# Nanobody edits at the surface of FosB

A glutamate on one strand of the metallothiol transferase FosB takes hydrogen bonds from five consecutive residues of the starting nanobody. All structures and outcomes described here are computed predictions, and no binding has been measured.

Target sequence: MMIKGLYEAHLPVSDLKTSIAFYEKLGLTLAHENERVAFLWIEKGKSWLGIWKADMSTIPYHVATRHVAFQIKTSSIEQIKAWLIEKGISIHPMFGFSEEKQPLVLDNPPQFHAAIYFLDPDENLLECMAPLELDTEENYDIMAYKDWDRKKNPFID

Starting nanobody: AVQLQASGGGFVQPGGSLRLSCAASGFDFTFSIMGWFRQAPGKEREFVSAISLLGKFTYYADSVKGRFTISRDNSKNTVYLQMNSLRAEDTATYYCAALERLLRRGGDELYWGQGTQVTVSS

In silico complex, binder last:
Amino acid sequence: MMIKGLYEAHLPVSDLKTSIAFYEKLGLTLAHENERVAFLWIEKGKSWLGIWKADMSTIPYHVATRHVAFQIKTSSIEQIKAWLIEKGISIHPMFGFSEEKQPLVLDNPPQFHAAIYFLDPDENLLECMAPLELDTEENYDIMAYKDWDRKKNPFID
Amino acid sequence: AVQLQASGGGFVQPGGSLRLSCAASGFDFTFSIMGWFRQAPGKEREFVSAISLLGKFTYYADSVKGRFTISRDNSKNTVYLQMNSLRAEDTATYYCAALERLLRRGGDELYWGQGTQVTVSS
């Protein structure tokens, strides 16, 4: 298959220094910077995020252009909220679920995954996401990961 | 059901002040851009102000900059418009609007509230 993965994604930001510091807290590493743009490795040599200095008053509000999701390990789902909070990052309510209910489980056919939602300094939408395995062919409504996990293991406290 | 209830309109003399409120329910308020529009009789509805999800960015039509201030209280699902130094040309029905930035349905949805009348006259 000629296409092997996503190499590059972009977000607009109001201040490069502020946003570089924010994304470095998430574990991205600065690769290249000038007065107008910075690129930060998500995975060195394989994928990076471009953040571009912009007048945010002229950037349209659209989820397709102000939104990036990062993949995390499935084994990290239960730790990701505490990890984000430890770094001073607030969890943003989503789909009617408060911060305390996240991460969420989403059934977006053909995909089934967990996600946790937060904002960068310019209110760009960020997610940390991990794939989940379906045990059955059932459809699920959006729910808290904790409730989904309890449903599969009803005897766990 | 989506509900946007605007209130706080009324009659005021030029130079006076009013504060509009818009209480919201039935949608994802904290992930919605909120705004105010107005329509005077015989005119098209025009943009007044908008505010980003957490209020970091605010936007104003040139005609109201420096006089109007938009704010939001996400704990109360409410958006406000503080209108100072009112002028006769500010007379209009004011509408609050929500632009929900939805992930679940692949696009933006625009919701409109009922308007509240603002009349500025001596």

Numbering is sequential along each chain, not by an antibody scheme. The glutamate, FosB E123, meets nanobody residues 52–56 in CDR2. Each candidate is made from, and compared with, the best design so far, called the baseline.

## D28N+T30E+S52T

Nanobody D28 hydrogen-bonds to the backbone of FosB F95, the T30 backbone to H92, and S52 to E123. When these edits are introduced, the predicted complex is weaker. No reliable pose emerges to show which edit is responsible.

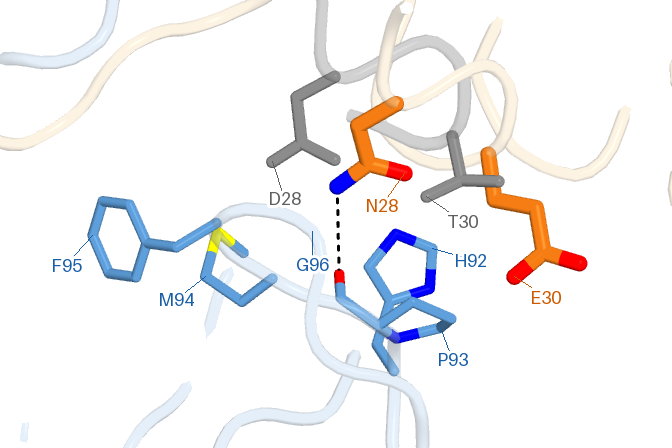
D28N and T30E near FosB H92 and F95, with old side chains gray, new ones orange and target residues blue. In every panel, a dashed line is a polar contact in that particular model; a bond that most other predictions lack is treated as absent in the text.

## T30G+F31D+R104W

The T30 backbone bonds to FosB H92, while F31 rests against FosB M94 and L125, and R104 against FosB F95. The combination appears detrimental to predicted binding. The pose is uncertain, but placing a charged aspartate beside two hydrophobic side chains may be costly.

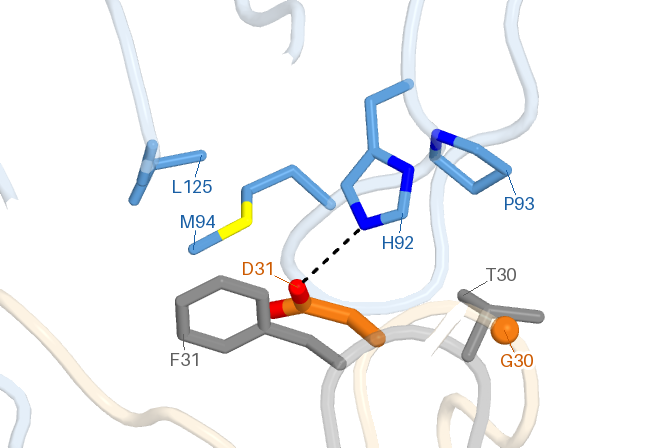
F31D and T30G beside FosB H92, M94 and L125.

## D28N+F31N

D28 bonds to the FosB F95 backbone, and F31 covers FosB M94 and L125. According to the prediction, the two asparagines probably impair binding. The nanobody has no settled placement, leaving the loss unexplained.

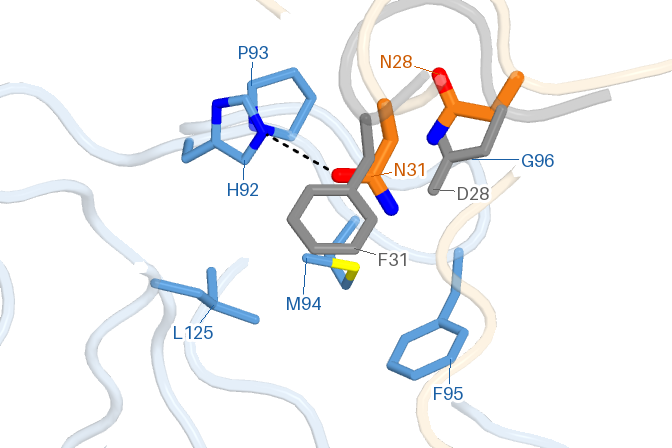
F31N and D28N near FosB M94, F95 and L125.

## S52T+F57H

S52 bonds to FosB E123, and F57 lies against FosB M56 and D122. Predicted binding for this pair is weakened relative to the baseline. Both edits are chemically modest, and no dependable contacts are available to explain the result.

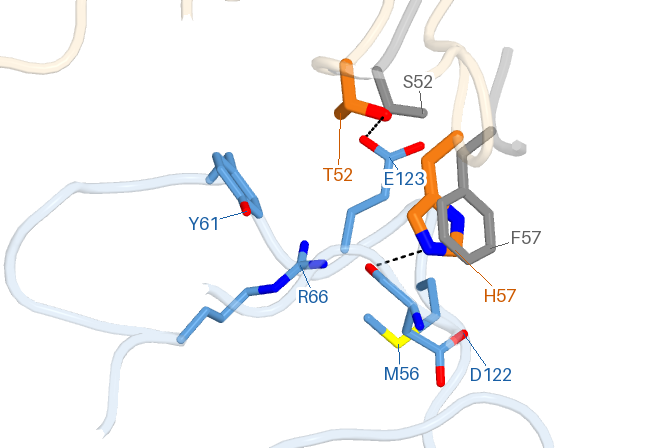
F57H and S52T with FosB M56, D122 and E123.

## T30H+L54F+L99F

T30 bonds to FosB H92, L54 touches FosB L119 and E123, and L99 has no steady partner. Following these edits, the modelled complex is less stable. Its geometry is unresolved, though three added rings may be hard to accommodate.

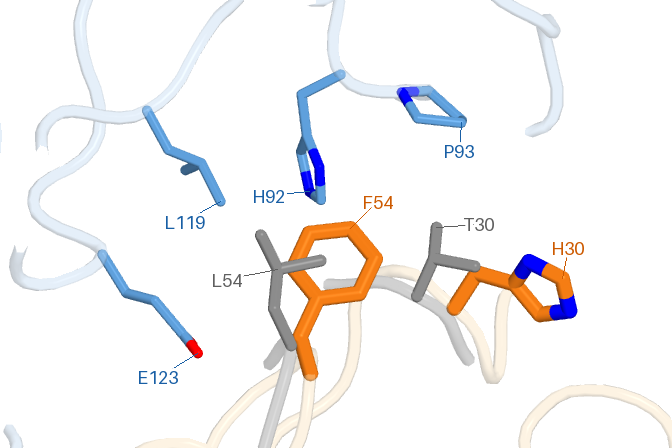
L54F and T30H near FosB H92, L119 and E123.

## G55R+R104Y

The G55 backbone bonds to FosB E123, and R104 leans on FosB F95. Judged against the baseline, this candidate's predicted hold is looser, with no clear pose. Glycine permits backbone angles that other residues resist, so replacing it may distort the turn around the glutamate.

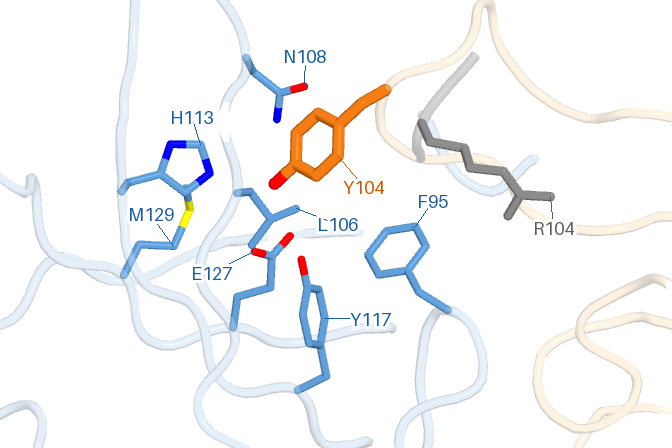
R104Y near FosB F95, L106 and Y117.

## F31Y+L53W+G55P

F31 contacts FosB M94 and L125, while the L53 and G55 backbones bond to FosB E123. With these edits, the predicted complex is weaker, and the starting design remains the baseline. The pose is uncertain, but proline has no backbone NH to offer a carboxylate, which may contribute.

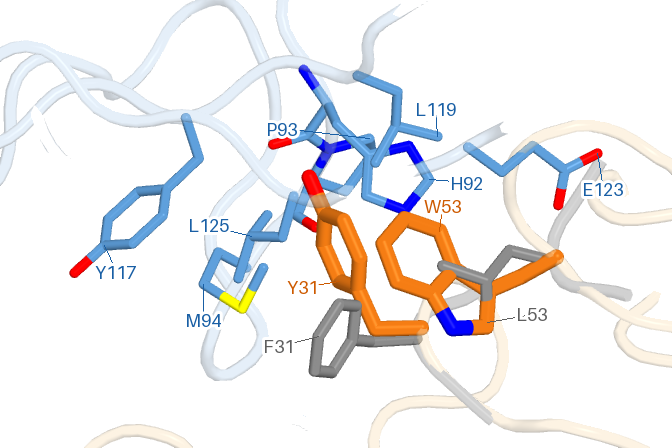
F31Y and L53W, laid onto the baseline pose, near FosB M94, L119 and E123.

## F31N+F57H+R101I

F31 touches FosB M94 and L125, and F57 touches FosB M56 and D122. R101 lies along FosB Y61 and H62, bonding to the Y61 backbone. The combination appears strongly beneficial to predicted binding and becomes the baseline.

N31 keeps FosB M94 and adds a hydrogen bond to H92. H57 retains both partners and now bonds to FosB D122, while I101 rests on FosB Y61. Elsewhere, nanobody R105 reaches FosB I142, and D28, T30 and K56 each lose a hydrogen bond. The new polar pairings and a hydrophobic neighbor for the tyrosine plausibly work together. F31N and F57H each appear in an earlier losing candidate, so context seems to matter, and no single edit can take the credit.

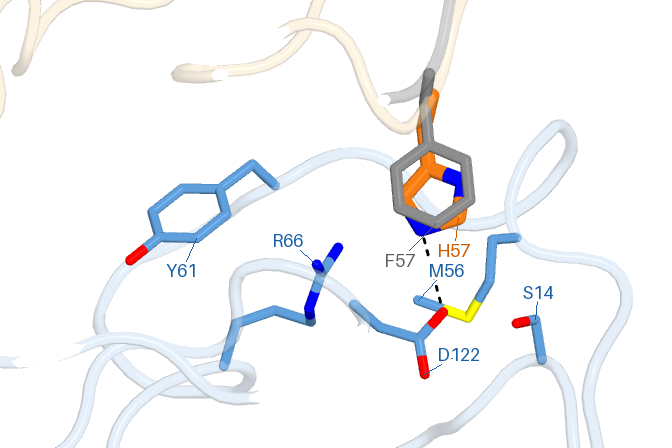
F57H beside FosB M56, R66 and D122.

## I33F+L53D+L103V

I33 touches FosB Y61, and L53 meets FosB L119 and E123. L103 sits among FosB V63, H67, M94, F95, Y117 and L125. These edits probably impair binding severely, by the prediction, and leave no reliable pose. Valine may underfill the hydrophobic patch, and aspartate may repel the glutamate.

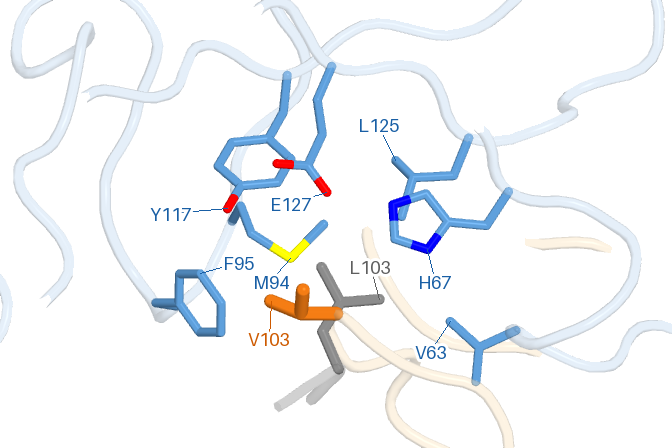
L103V, laid onto the baseline pose, among FosB V63, M94, Y117 and L125.

## D28V+L53K+Y59R

D28 only grazes FosB P93–G96, L53 meets FosB L119 and E123, and Y59 touches FosB S57. Predicted binding is greatly weakened relative to the baseline. The new contacts are unknown, but a charged lysine may be a poor partner for FosB L119.

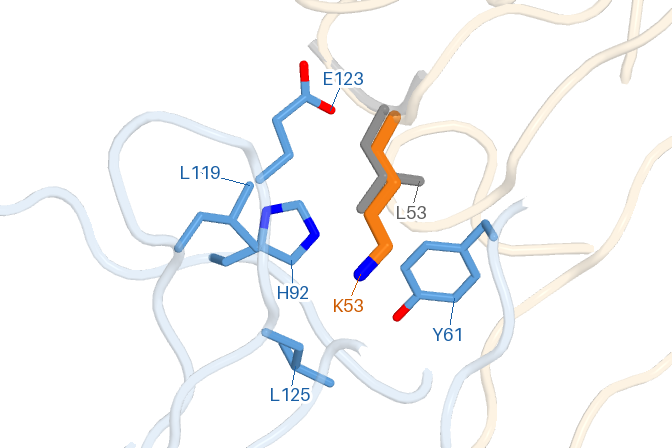
L53K near FosB H92, L119 and E123.

## I33V+S52T

I33 rests on FosB Y61, and S52 bonds to FosB E123. Following these edits, the modelled complex is more stable, and both are carried forward.

V33 still touches FosB Y61. T52 keeps the hydrogen bond and also reaches that tyrosine, while nanobody I101 gains contact with FosB V63. One position loses a methyl group as the other gains one, which may improve the fit around the ring. Earlier losing candidates with S52T retain I33, consistent with this reading.

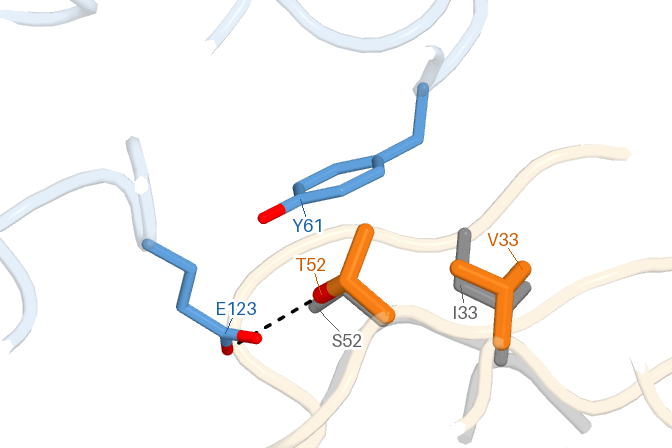
S52T and I33V with FosB Y61 and E123.

## L53N+L54K

Both leucines touch FosB L119 and bond through their backbones to E123, and L53 also reaches FosB H92. Against the baseline, this candidate's predicted hold is far looser. No clear pose remains, possibly because two polar side chains remove the loop's hydrophobic support.

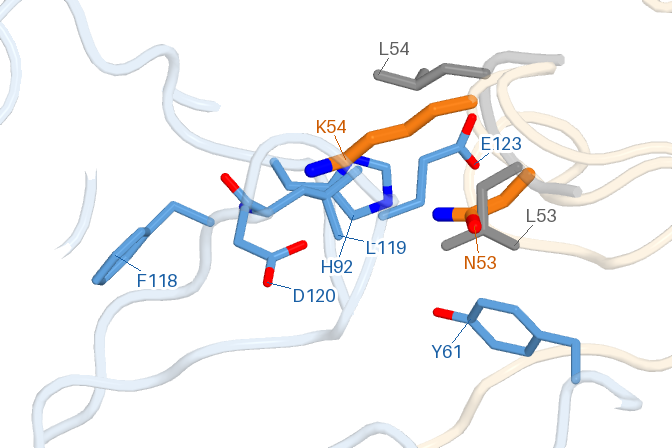
L54K and L53N, laid onto the baseline pose, near FosB H92, L119 and E123.

## T30E+T52S+H57F

T30 touches FosB P93, T52 links FosB Y61 and E123, and H57 engages FosB M56 and D122. When these edits are introduced, the predicted complex is far weaker. E30 only brushes the target, S52 misses Y61, and F57 loses both M56 and the hydrogen bond to D122. These losses apparently outweigh new bonds from nanobody N31 and K56 to the FosB backbone.

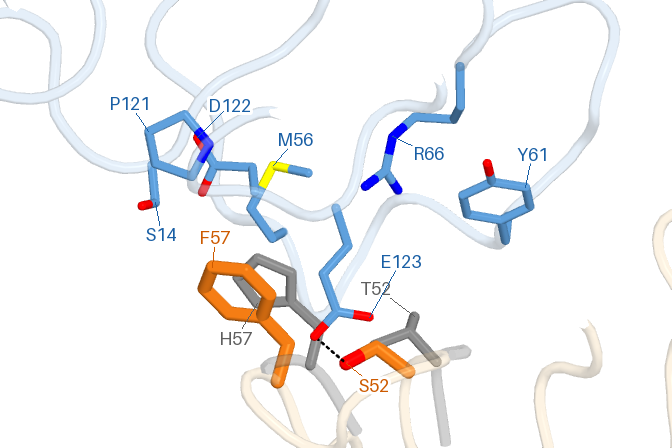
H57F and T52S near FosB M56, Y61, D122 and E123.

## V33L+K56F+H57N

V33 touches FosB Y61, K56 engages FosB E123, and H57 bonds to FosB D122. The combination appears detrimental to predicted binding. L33 and F56 keep their partners, but N57 trades FosB D122 for a bond to R66. That exchange may contribute, along with lost packing on FosB H67, H92 and P93.

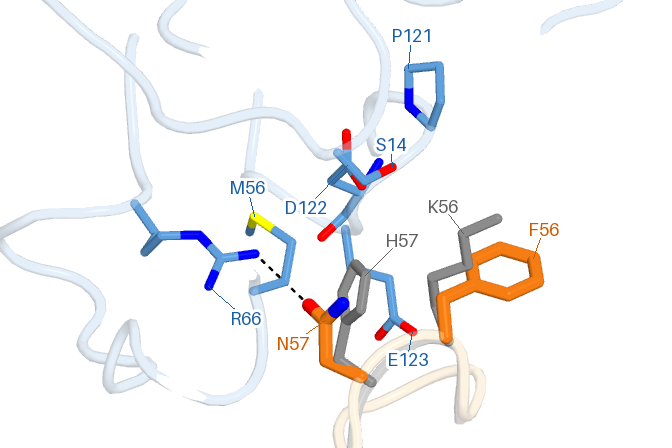
H57N and K56F near FosB R66, D122 and E123.

## T52S+H57F

T52 contacts FosB Y61 and E123, and H57 contacts FosB M56 and D122. In the prediction, restoring both starting residues probably impairs binding. S52 loses Y61, F57 cannot hydrogen-bond to D122, and nanobody G55 releases E123, although K56 regains a salt bridge to D122. The decline is smaller than with T30E included, suggesting that the glutamate carries its own cost.

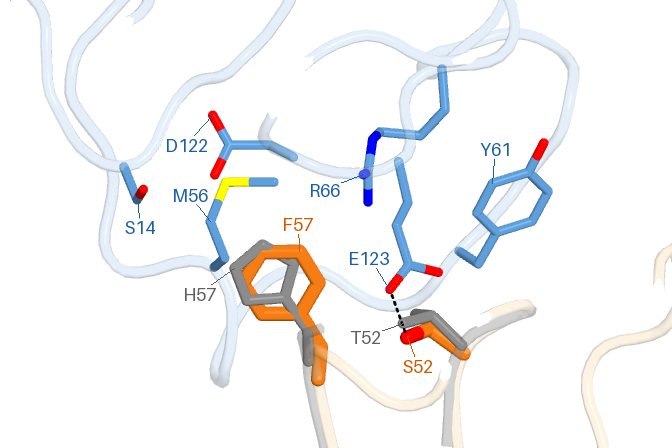
H57F and T52S beside FosB M56, Y61, D122 and E123.

## V33R+G55K+D108N

V33 rests on FosB Y61, G55 bonds to FosB E123, and D108 skims FosB V63. Predicted binding is greatly weakened relative to the baseline, with no dependable pose. Arginine may crowd the tyrosine, and losing glycine may again strain the turn.

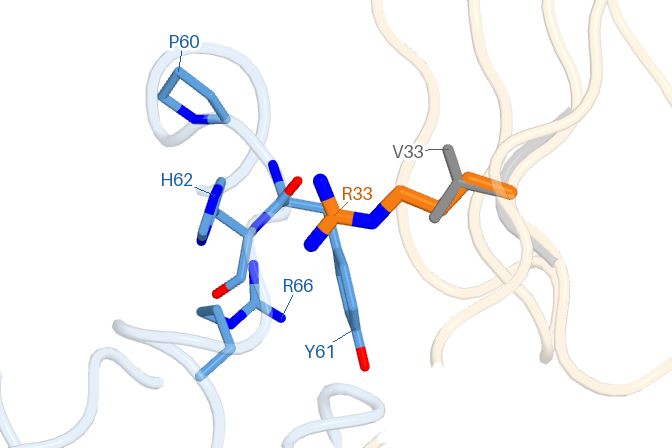
V33R, laid onto the baseline pose, near FosB Y61, H62 and R66.

## T52S+K56R

T52 touches FosB Y61, and both T52 and K56 bond to FosB E123. Following these edits, the modelled complex is far less stable. Both bonds persist, R56 adds contact with FosB P121, and S52 again loses Y61. That loss may matter, but the contacts do not explain so large a decline.

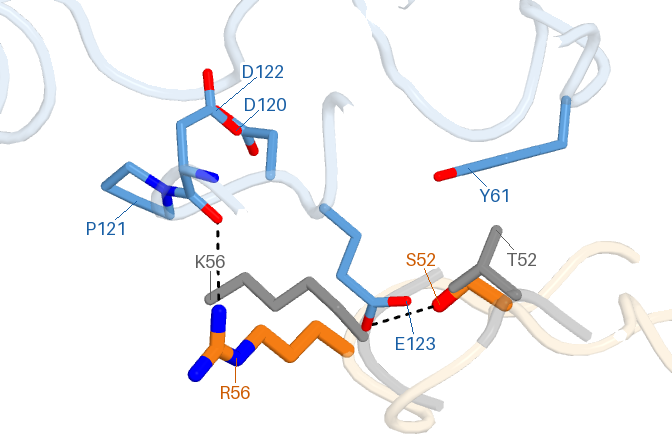
K56R and T52S with FosB Y61, P121 and E123.

## D28N+Y59I

D28 grazes FosB P93–G96, while Y59 lies against FosB S57, I59 and P60 and bonds to the target's I59 backbone. Judged against the baseline, this candidate's predicted hold is firmer, and both edits are kept. N28 remains peripheral, and the nanobody's new I59 touches only FosB S57. These reduced contacts do not account for the gain.

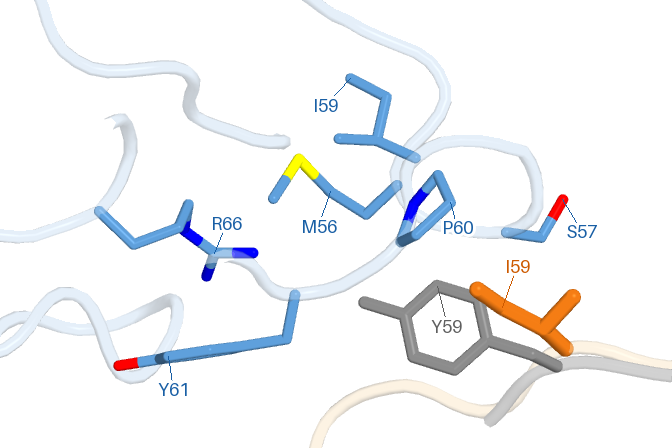
Nanobody Y59I near FosB S57, I59 and P60.

## D28N+F31N+I33V+S52T+F57H+Y59I+R101I

The best design overall carries these seven edits and is predicted to bind far better than the start, with a confidently modelled interface.

Final nanobody: AVQLQASGGGFVQPGGSLRLSCAASGFNFTNSVMGWFRQAPGKEREFVSAITLLGKHTIYADSVKGRFTISRDNSKNTVYLQMNSLRAEDTATYYCAALEILLRRGGDELYWGQGTQVTVSS

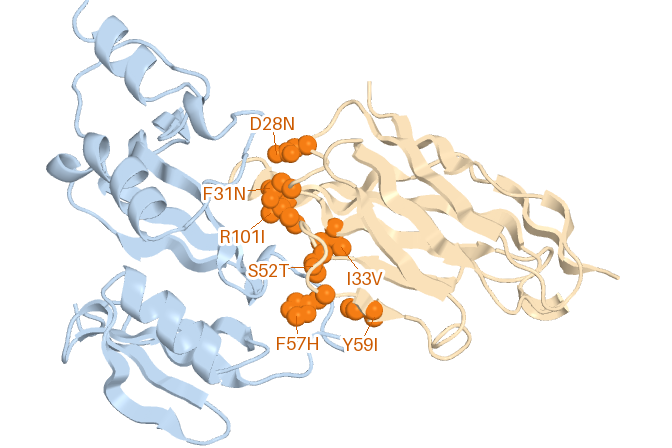
The final complex, with FosB pale blue, the nanobody pale orange and side chains that differ from the start as orange spheres.

## What FosB wants from a binder

The predictions favor a CDR2 turn that surrounds FosB E123 with hydrogen bonds from T52 and the backbone of residues 53–56, with leucines at 53 and 54 and glycine at 55. Nanobody V33, T52 and I101 fit compact, branched side chains around FosB Y61, while L103 occupies the patch formed by FosB V63, H67, M94, Y117 and L125. On either side, nanobody N31 and H57 combine packing with hydrogen bonds to FosB H92 and D122.

The predictions disfavor candidates that put polar or charged residues at 53 or 54, replace G55, place a large residue at 33, shorten L103, add glutamate at 30 or return T52 to serine. These preferences come from combined edits and depend on context: D28N+F31N and S52T+F57H each weaken predicted binding in the starting design, yet all four edits belong to the best one.